Client: The target is a GatB/YqeY domain-containing protein: MLLEQIKKDQIKARKSEDRSTHHGKVRINALTTLIGEASPSGNQVVTDEQVQSVIRKFVKNIDEAVTEIRKRVVSVSNDMTNQEVMDILKTDIKFTDLMIERELLSSYLPKVFGEEHIKEVLSQLVGGSNIGQVMGACKKAASAKGLLFDGALVKKVLG

The starting design is a 93-residue minibinder: MTEEEFLAEFRRRLEAVRRLEDFPVVVDEFARRAAGTATPSARRFFETMRRALALTEGKRTLESARRFLLAALQYLGRGQMREARRERARRGQ

Co-folded model of the target and the binder:
């Protein structure tokens, strides 16, 4: 079960060689916080889907925080390139901590048949394919690759 | 010395640097001056300035390195000022 694997990973992280490093502490804290939020009250049993829902909420909150940090960086000068903005972001420990957390937490989610996969399917379809034909082709391709199909993402890419 | 005055002096010292190898010297000097009163936020600020130094090493002209470090200082200084306001509010000052 996913929560039990997360608990096992947290114990392993606390015993690891890098447990005292900043990177290791960020990872341990992220897992501890997730376990606390995902753990059932009383006699309740938590499903893998419920744990993944908590993870998606954390990732969403991280993405919102990253967006706010990026806005603050952009406000420093109106003539910065995207690379210059990224270079300043790389100096910000809060940004890098959020990226460490995001990568770790996302690793527990099913991999998704993503935008690049969808574009590849679109490139292989004949002109004039309707949305149902696109959805069916993407779902088939996702299944063949063992990836999670997300119809909302397919609609977004088509939009 | 206020945090605003400290940051303004730090900025002026970075503007005065004449050689790439002197940027780390200035950053280390200001980190040492802050160490006696360092809060966790101040420690994070200087860790971040050292990361900015690492990004300039061997890859920029003197002027491009200065421009980047001054932009980083302005961004991180705004963050430091926000944290200082939060700390004063918690203390009721």
């Amino acid at each position: 079960m996913l929560l039990e694997q997360i608990k096992k990973d947290q114990i392993k992280a606390r015993k690891s060689e890098d447990r005292s490093t900043h990177h290791g502490k960020v990872r341990i804290n992220a897992l501890t916080t997730l376990i606390g939020e995902a753990s059932p009250s009383g006699n309740q049993v938590v499903t893998d889907e419920q744990v993944q829902s908590v993870i998606r909420k954390f990732v969403k909150n991280i993405d919102e925080a990253v967006t706010e940090i990026r806005k603050r960086v952009v406000s420093v000068s109106n003539d910065m390139t995207n690379q210059e903005v990224m270079d300043i972001l790389k100096t910000d420990i809060k940004f890098t901590d959020l990226m460490i957390e995001r990568e770790l937490l996302s690793s527990y989610l099913p991999k998704v048949f993503g935008e690049e996969h969808i574009k590849e399917v679109l490139s292989q379809l004949v002109g004039g394919s309707n949305i149902g034909q696109v959805m069916g082709a993407c779902k088939k391709a996702a299944s063949a690759k063992g990836l999670l199909f997300d119809g909302a993402l397919v609609k977004k890419v088509l939009g | 010395m206020t945090e605003e005055e400290f940051l303004a002096e730090f900025r002026r010292r970075l503007e005065a640097v004449r050689r790439l190898e002197d940027f780390p010297v200035v950053v280390d000097e200001f980190a040492r001056r802050a160490a006696g009163t360092a809060t966790p936020s101040a420690r994070r600020f200087f860790e971040t300035m050292r990361r900015a130094l690492a990004l300039t090493e061997g890859k920029r002209t003197l002027e491009s390195a200065r421009r980047f470090l001054l932009a980083a200082l302005q961004y991180l200084g705004r963050g430091q000022m926000r944290e200082a306001r939060r700390e004063r509010a918690r203390r009721g000052q």

Where do they meet?

Consultant: On a mostly helical stretch of the target, from Ile69 to Thr96. Binder helix 3 lies against target Asp87, Lys90 and Thr91. Helix 4 covers the target's nonpolar Val73, Val76 and Ile88, with charged residues around the edges. All structures and outcomes here are computed rather than measured, and each effect comes from comparing predicted interfaces.

Client: Round 1 is F68K, in helix 4. What happens?

Consultant: It ranks worse than the start. Binder Phe68 rests against target Asp87 and Ile88, and with lysine there is no reliable pose. Lysine could in principle pair with aspartate, but losing the ring's broad nonpolar face probably matters more.

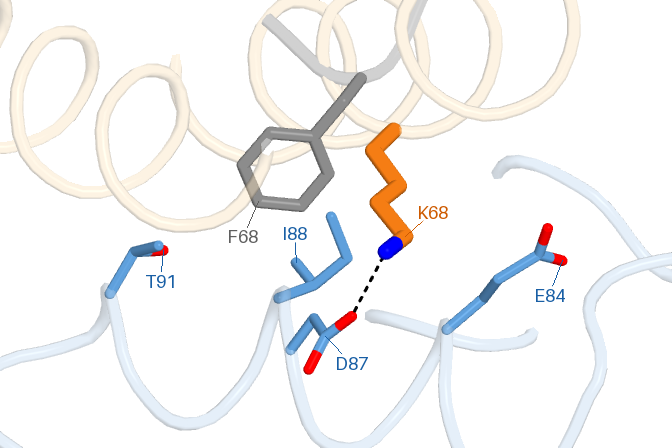
F68K beside target Glu84, Asp87, Ile88 and Thr91, with the old side chain gray, the new one orange and target residues blue. Here and below, any dashes link polar atoms that lie close in one sampled model; the discussion ignores those that don't recur across predictions.

Client: What about R44F, in helix 3?

Consultant: The ranking hardly moves. Binder Arg44 only grazes target Ile93, while phenylalanine settles against it. That nonpolar contact brings no clear advantage, so the start remains the running best.

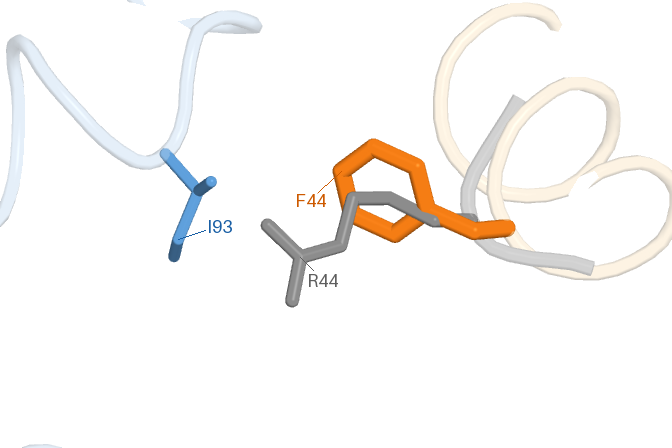
R44F near target Ile93, with the old binder laid onto the new pose.

Client: And R44E/Y75V, across both helices?

Consultant: The pair is predicted to weaken binding. Binder Tyr75 lies among target Arg72, Val73, Val76 and Ile88 and hydrogen-bonds to Asp92. Valine is shorter and cannot make that bond, which is a plausible cause. However, the variant's placement is uncertain, and R44E may contribute.

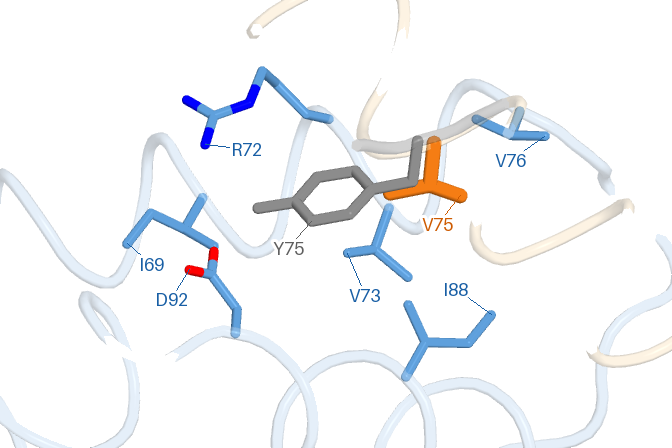
Y75V among target Ile69, Arg72, Val73, Val76, Ile88 and Asp92.

Client: How does T48L/F68W fare?

Consultant: It underperforms in silico. Binder Thr48, in helix 3, touches target Thr91 and hydrogen-bonds to its backbone. Leucine lacks the hydroxyl, and tryptophan may crowd the space beside target Asp87 and Ile88. No dependable pose emerges, and neither swap can be blamed alone.

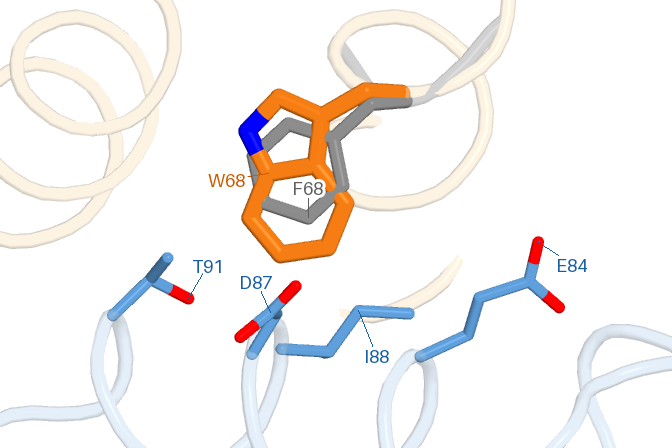
F68W laid onto the earlier pose, beside target Glu84, Asp87, Ile88 and Thr91.

Client: Round 5 is R78K, in helix 4.

Consultant: It ranks about level and is not kept. Binder Arg78 hydrogen-bonds to target Ser75, whereas lysine finds no lasting partner. A salt bridge appears between binder Lys59 and target Asp87, perhaps offsetting the loss.

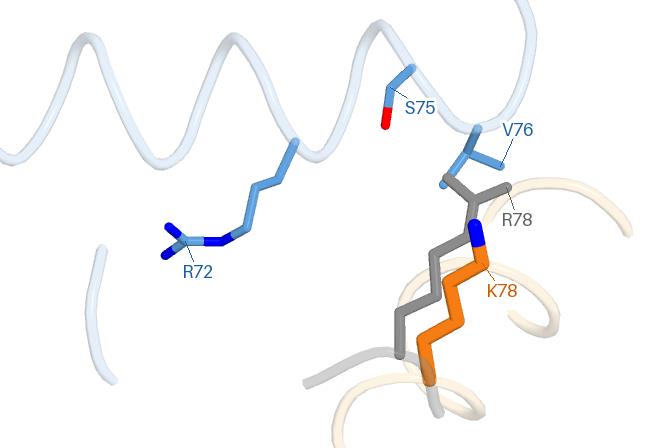
R78K near target Arg72, Ser75 and Val76.

Client: What does R67V do, earlier in that helix?

Consultant: It gives a predicted loss. Binder Arg67 forms a salt bridge with target Asp79, and valine has neither the charge nor the reach for it. That is a likely explanation, though the new complex is too uncertain to inspect.

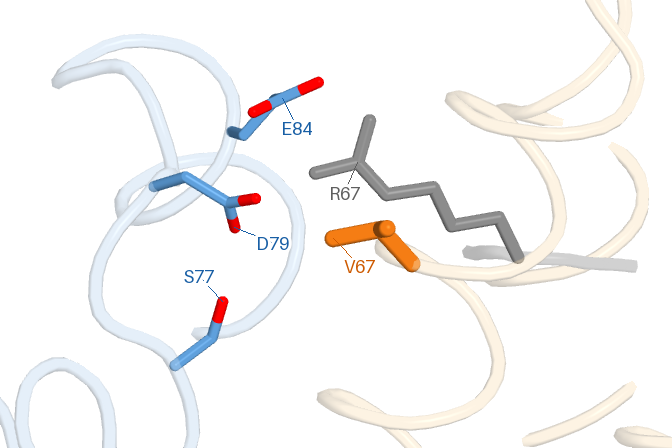
R67V near target Ser77, Asp79 and Glu84.

Client: And R82E/E83H, toward the far end of helix 4?

Consultant: The calculation shows no clear preference. Binder Arg82 sits near the like-charged target Arg72, while binder Glu83 pairs with target Lys94. Relieving a repulsion while giving up a salt bridge might cancel out, but there is no trustworthy pose to confirm it. The start stays.

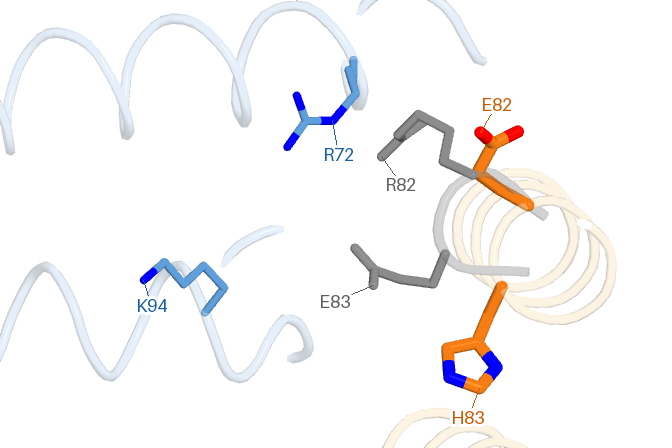
R82E/E83H with target Arg72 and Lys94.

Client: Round 8 tries Y75R alone.

Consultant: It is disfavored by the calculation. Arginine could conceivably reach target Asp92, but it puts a flexible, charged chain where a ring covers target Val73, Val76 and Ile88. I infer a poor match to that nonpolar surface, although the new contacts are unresolved.

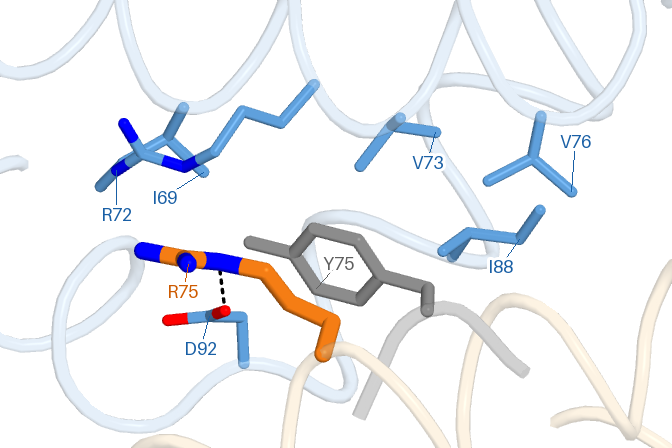
Y75R amid target Arg72, Val73, Val76, Ile88 and Asp92.

Client: What about the opposite charge, Y75E?

Consultant: That also ranks worse, with no convincing placement. Glutamate gives up the ring and would bring a negative charge near target Asp92. With both charges losing, ring packing and the hydrogen bond look more useful here than charge.

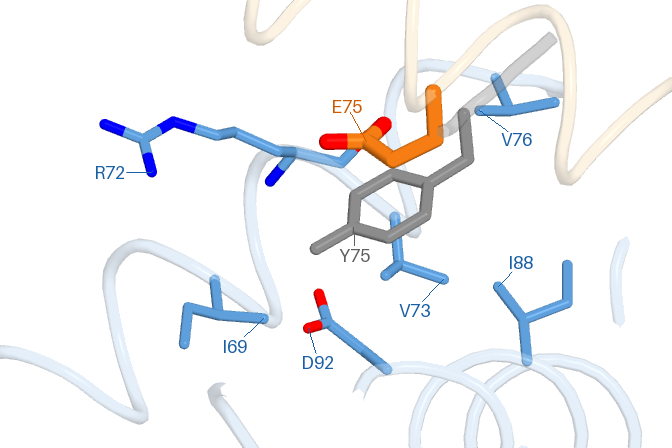
Y75E laid onto the earlier pose, near target Arg72, Val73, Ile88 and Asp92.

Client: Round 10 is A52I, in helix 3.

Consultant: This is predicted to strengthen binding, and it becomes the running best. Both alanine and isoleucine touch target Thr91, but the larger side chain may fill the space more snugly. Binder Ala71 also gains contact with target Met80, suggesting a small adjustment across the interface.

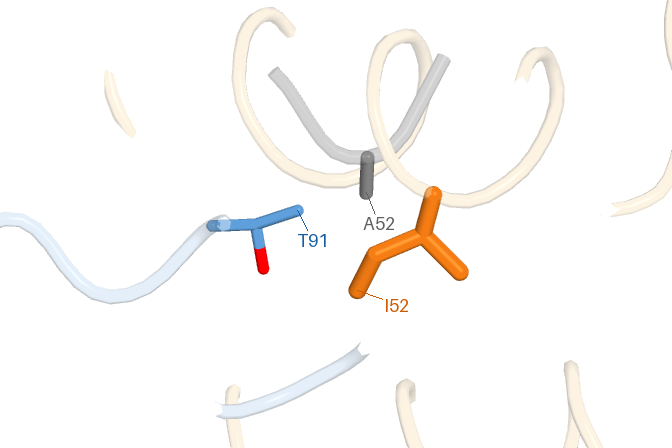
A52I beside target Thr91.

Client: With Ile52 in place, what does Y75H do?

Consultant: It brings a large predicted loss and is dropped. Histidine keeps an aromatic ring and can hydrogen-bond, but it is smaller and more polar. In this design it may not sustain tyrosine's contacts from target Arg72 to Asp92, though its pose is too doubtful to tell.

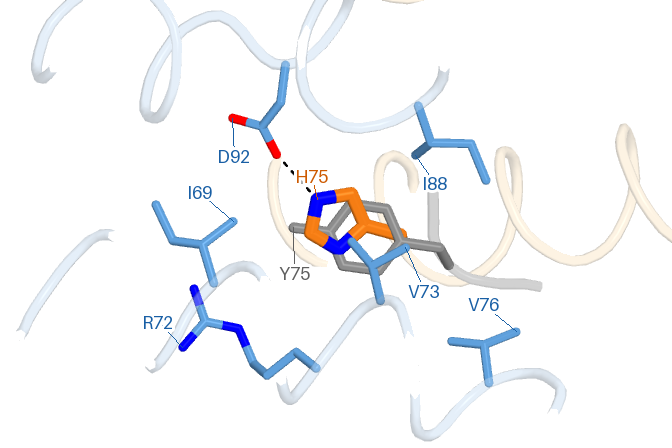
Y75H among target Arg72, Val73, Val76, Ile88 and Asp92.

Client: How about T48M/A72G, in helices 3 and 4?

Consultant: It roughly ties with the running best and is not adopted. Binder Met48 keeps threonine's contact with target Thr91 and extends to Asp92, while binder Gly72 loses most of alanine's contact with target Ile88. Target Glu84 also changes salt-bridge partners, from binder Arg60 to Lys59. These changes may balance.

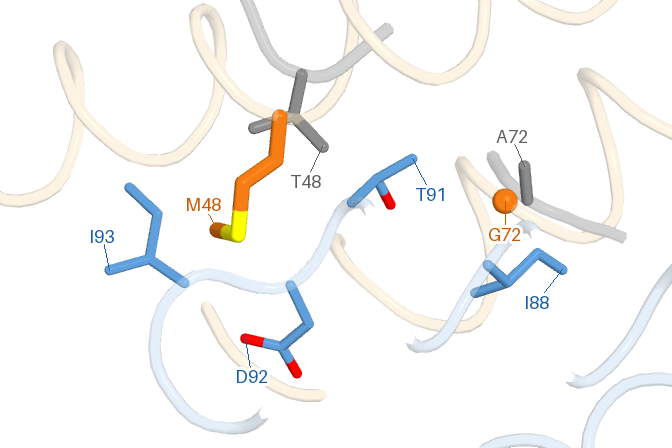
T48M/A72G with target Ile88, Thr91, Asp92 and Ile93.

Client: Round 13 is F68M.

Consultant: It ranks far worse. In the running best, binder Phe68 lies against target Glu84 and Ile88, and with methionine the complex cannot be placed reliably. Being nonpolar seems insufficient here, so the ring's flat, rigid shape probably matters.

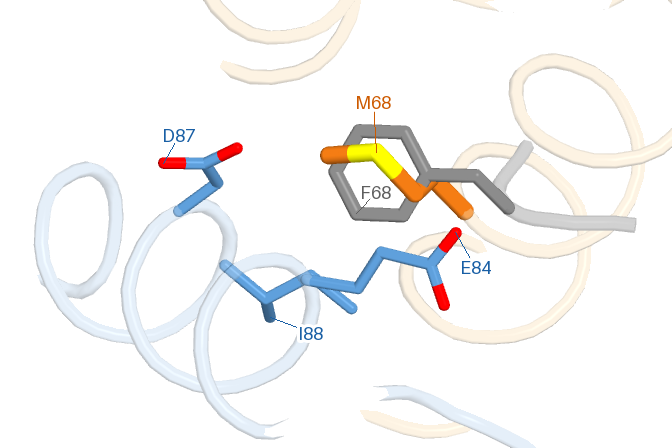
F68M beside target Glu84, Asp87 and Ile88.

Client: And F10Y, over in helix 1?

Consultant: That is a large predicted gain, and it joins A52I in the running best. Neither side chain keeps contact with the target. Elsewhere, binder Arg44 gains a hydrogen bond to target Thr96, and binder Phe45 and Thr48 meet target Thr91 and Lys90, respectively. Binder Leu55, Arg60 and Ala71 lose some packing. The added hydroxyl may alter how the helices sit, but the contacts do not explain the size of the gain.

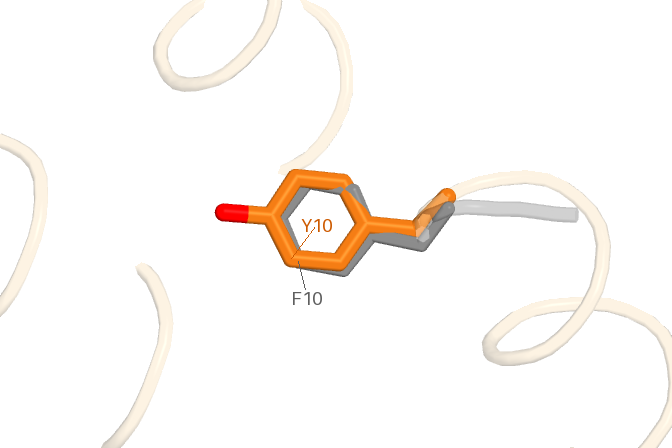
F10Y, with the old binder laid onto the new pose and no target residue close enough to draw.

Client: What comes of R60E/R78K?

Consultant: It underperforms badly in silico. Binder Arg60, in the loop between helices 3 and 4, forms a salt bridge with target Asp87, which glutamate would be expected to repel. Binder Arg78 contacts target Ser75 and Val76. Since R78K alone is neutral in the starting design, I suspect the charge reversal, but the background differs and the new pose is unreliable.

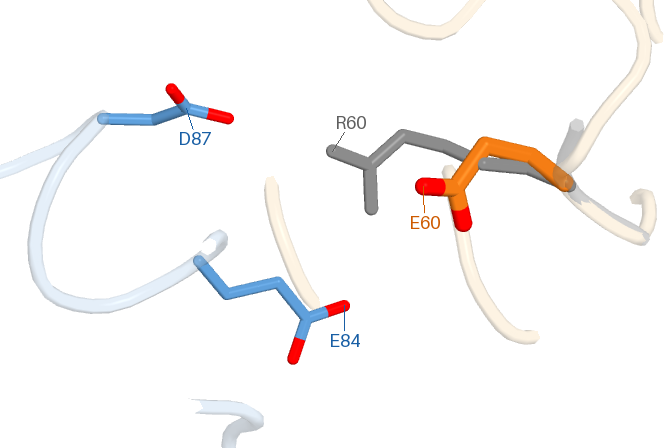
R60E laid onto the earlier pose, near target Glu84 and Asp87.

Client: Round 16 combines R44H/Y75H.

Consultant: Together they outperform the running best in silico, and both are carried forward. Binder His44 keeps arginine's contacts with target Ile93 and Thr96, including the Thr96 hydrogen bond. It also touches target Thr91 and bonds to the Lys90 backbone. Binder His75 lets go of target Arg72 and Val76 but retains Val73, Ile88 and the bond to Asp92. Binder Ala71 now meets target Val76 and Met80, and binder Glu83 pairs again with target Lys94.

Y75H alone is a large predicted loss in round 11, so its effect appears to depend on context. His44, Tyr10 or both may support a pose that suits the smaller ring, but neither new swap can take the credit alone.

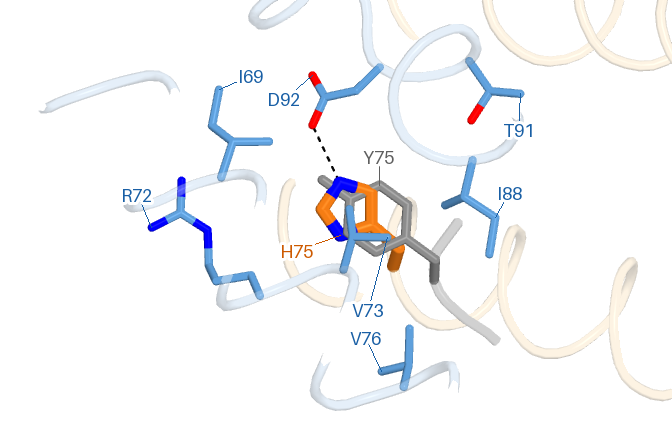
Y75H with target Arg72, Val73, Val76, Ile88, Thr91 and Asp92.

Client: What does F68I do in that design?

Consultant: The calculation disfavors it. Binder Phe68 spans target Glu84, Asp87 and Ile88, while isoleucine reaches only Glu84. The contacts just gained by binder Ala71 and Glu83 disappear, although binder Arg67 picks up a salt bridge to target Glu84. The shorter, branched side chain apparently cannot cover the same surface.

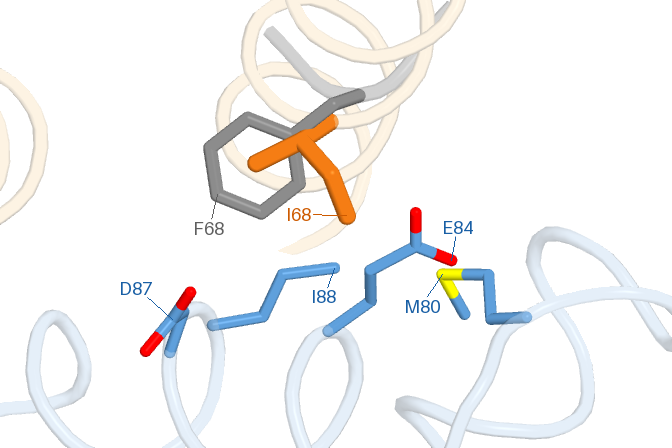
F68I beside target Met80, Glu84, Asp87 and Ile88.

Client: And R86K, in helix 4?

Consultant: Predicted binding is essentially unchanged, so arginine stays. Binder Arg86 lies near the positive target Lys94, while the new lysine has no stable contact. That apparent repulsion probably costs little.

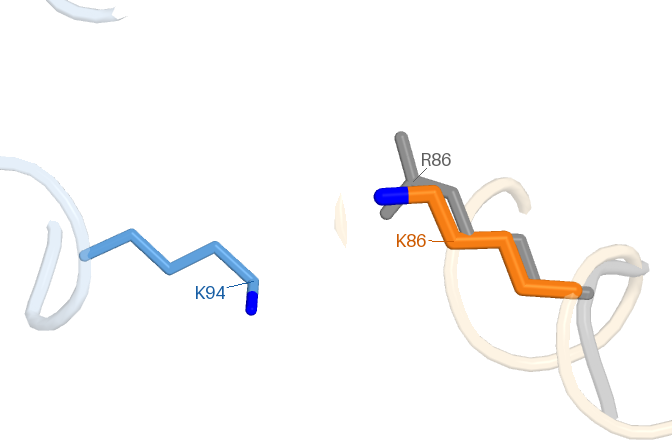
R86K near target Lys94.

Client: Which design is best overall?

Consultant: The one carrying F10Y/R44H/A52I/Y75H, which ranks far better than the start and has a confidently predicted interface: MTEEEFLAEYRRRLEAVRRLEDFPVVVDEFARRAAGTATPSARHFFETMRRILALTEGKRTLESARRFLLAALQHLGRGQMREARRERARRGQ

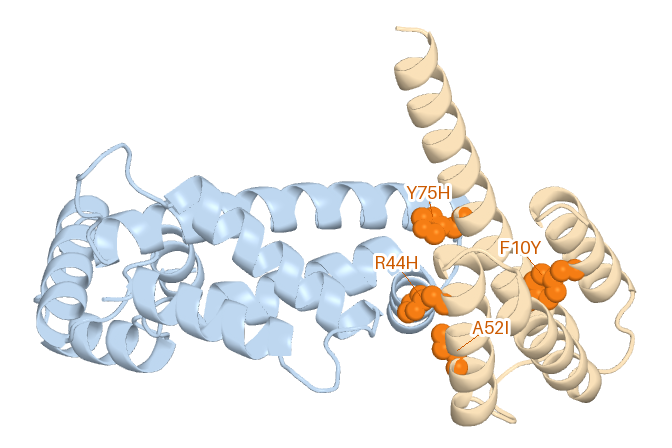
The final complex, with the target pale blue, the binder pale orange and side chains that differ from the start as orange spheres.

Client: So what does this target want from a binder?

Consultant: The predictions favor aromatic rings on helix 4 around target Ile88. At binder position 68, phenylalanine outranks lysine, methionine and isoleucine. Position 75 favors a ring that also hydrogen-bonds to target Asp92: tyrosine, or histidine when accompanied by His44 and Tyr10.

On helix 3, the favored design has His44 bonding to target Lys90 and Thr96, Phe45 and Thr48 against target Thr91, and the nonpolar Ile52, which ends up against target Asp87. Binder Tyr10 is favored without direct contact, so positions outside the interface deserve attention too.

At the edges, the predictions favor keeping binder Arg60 and Arg67 near the target's acidic residues, while the swaps tried at binder positions 82, 83 and 86 make little difference. They argue against replacing either central ring with a charged or aliphatic side chain and, more tentatively, against placing a negative charge opposite target Glu84 and Asp87.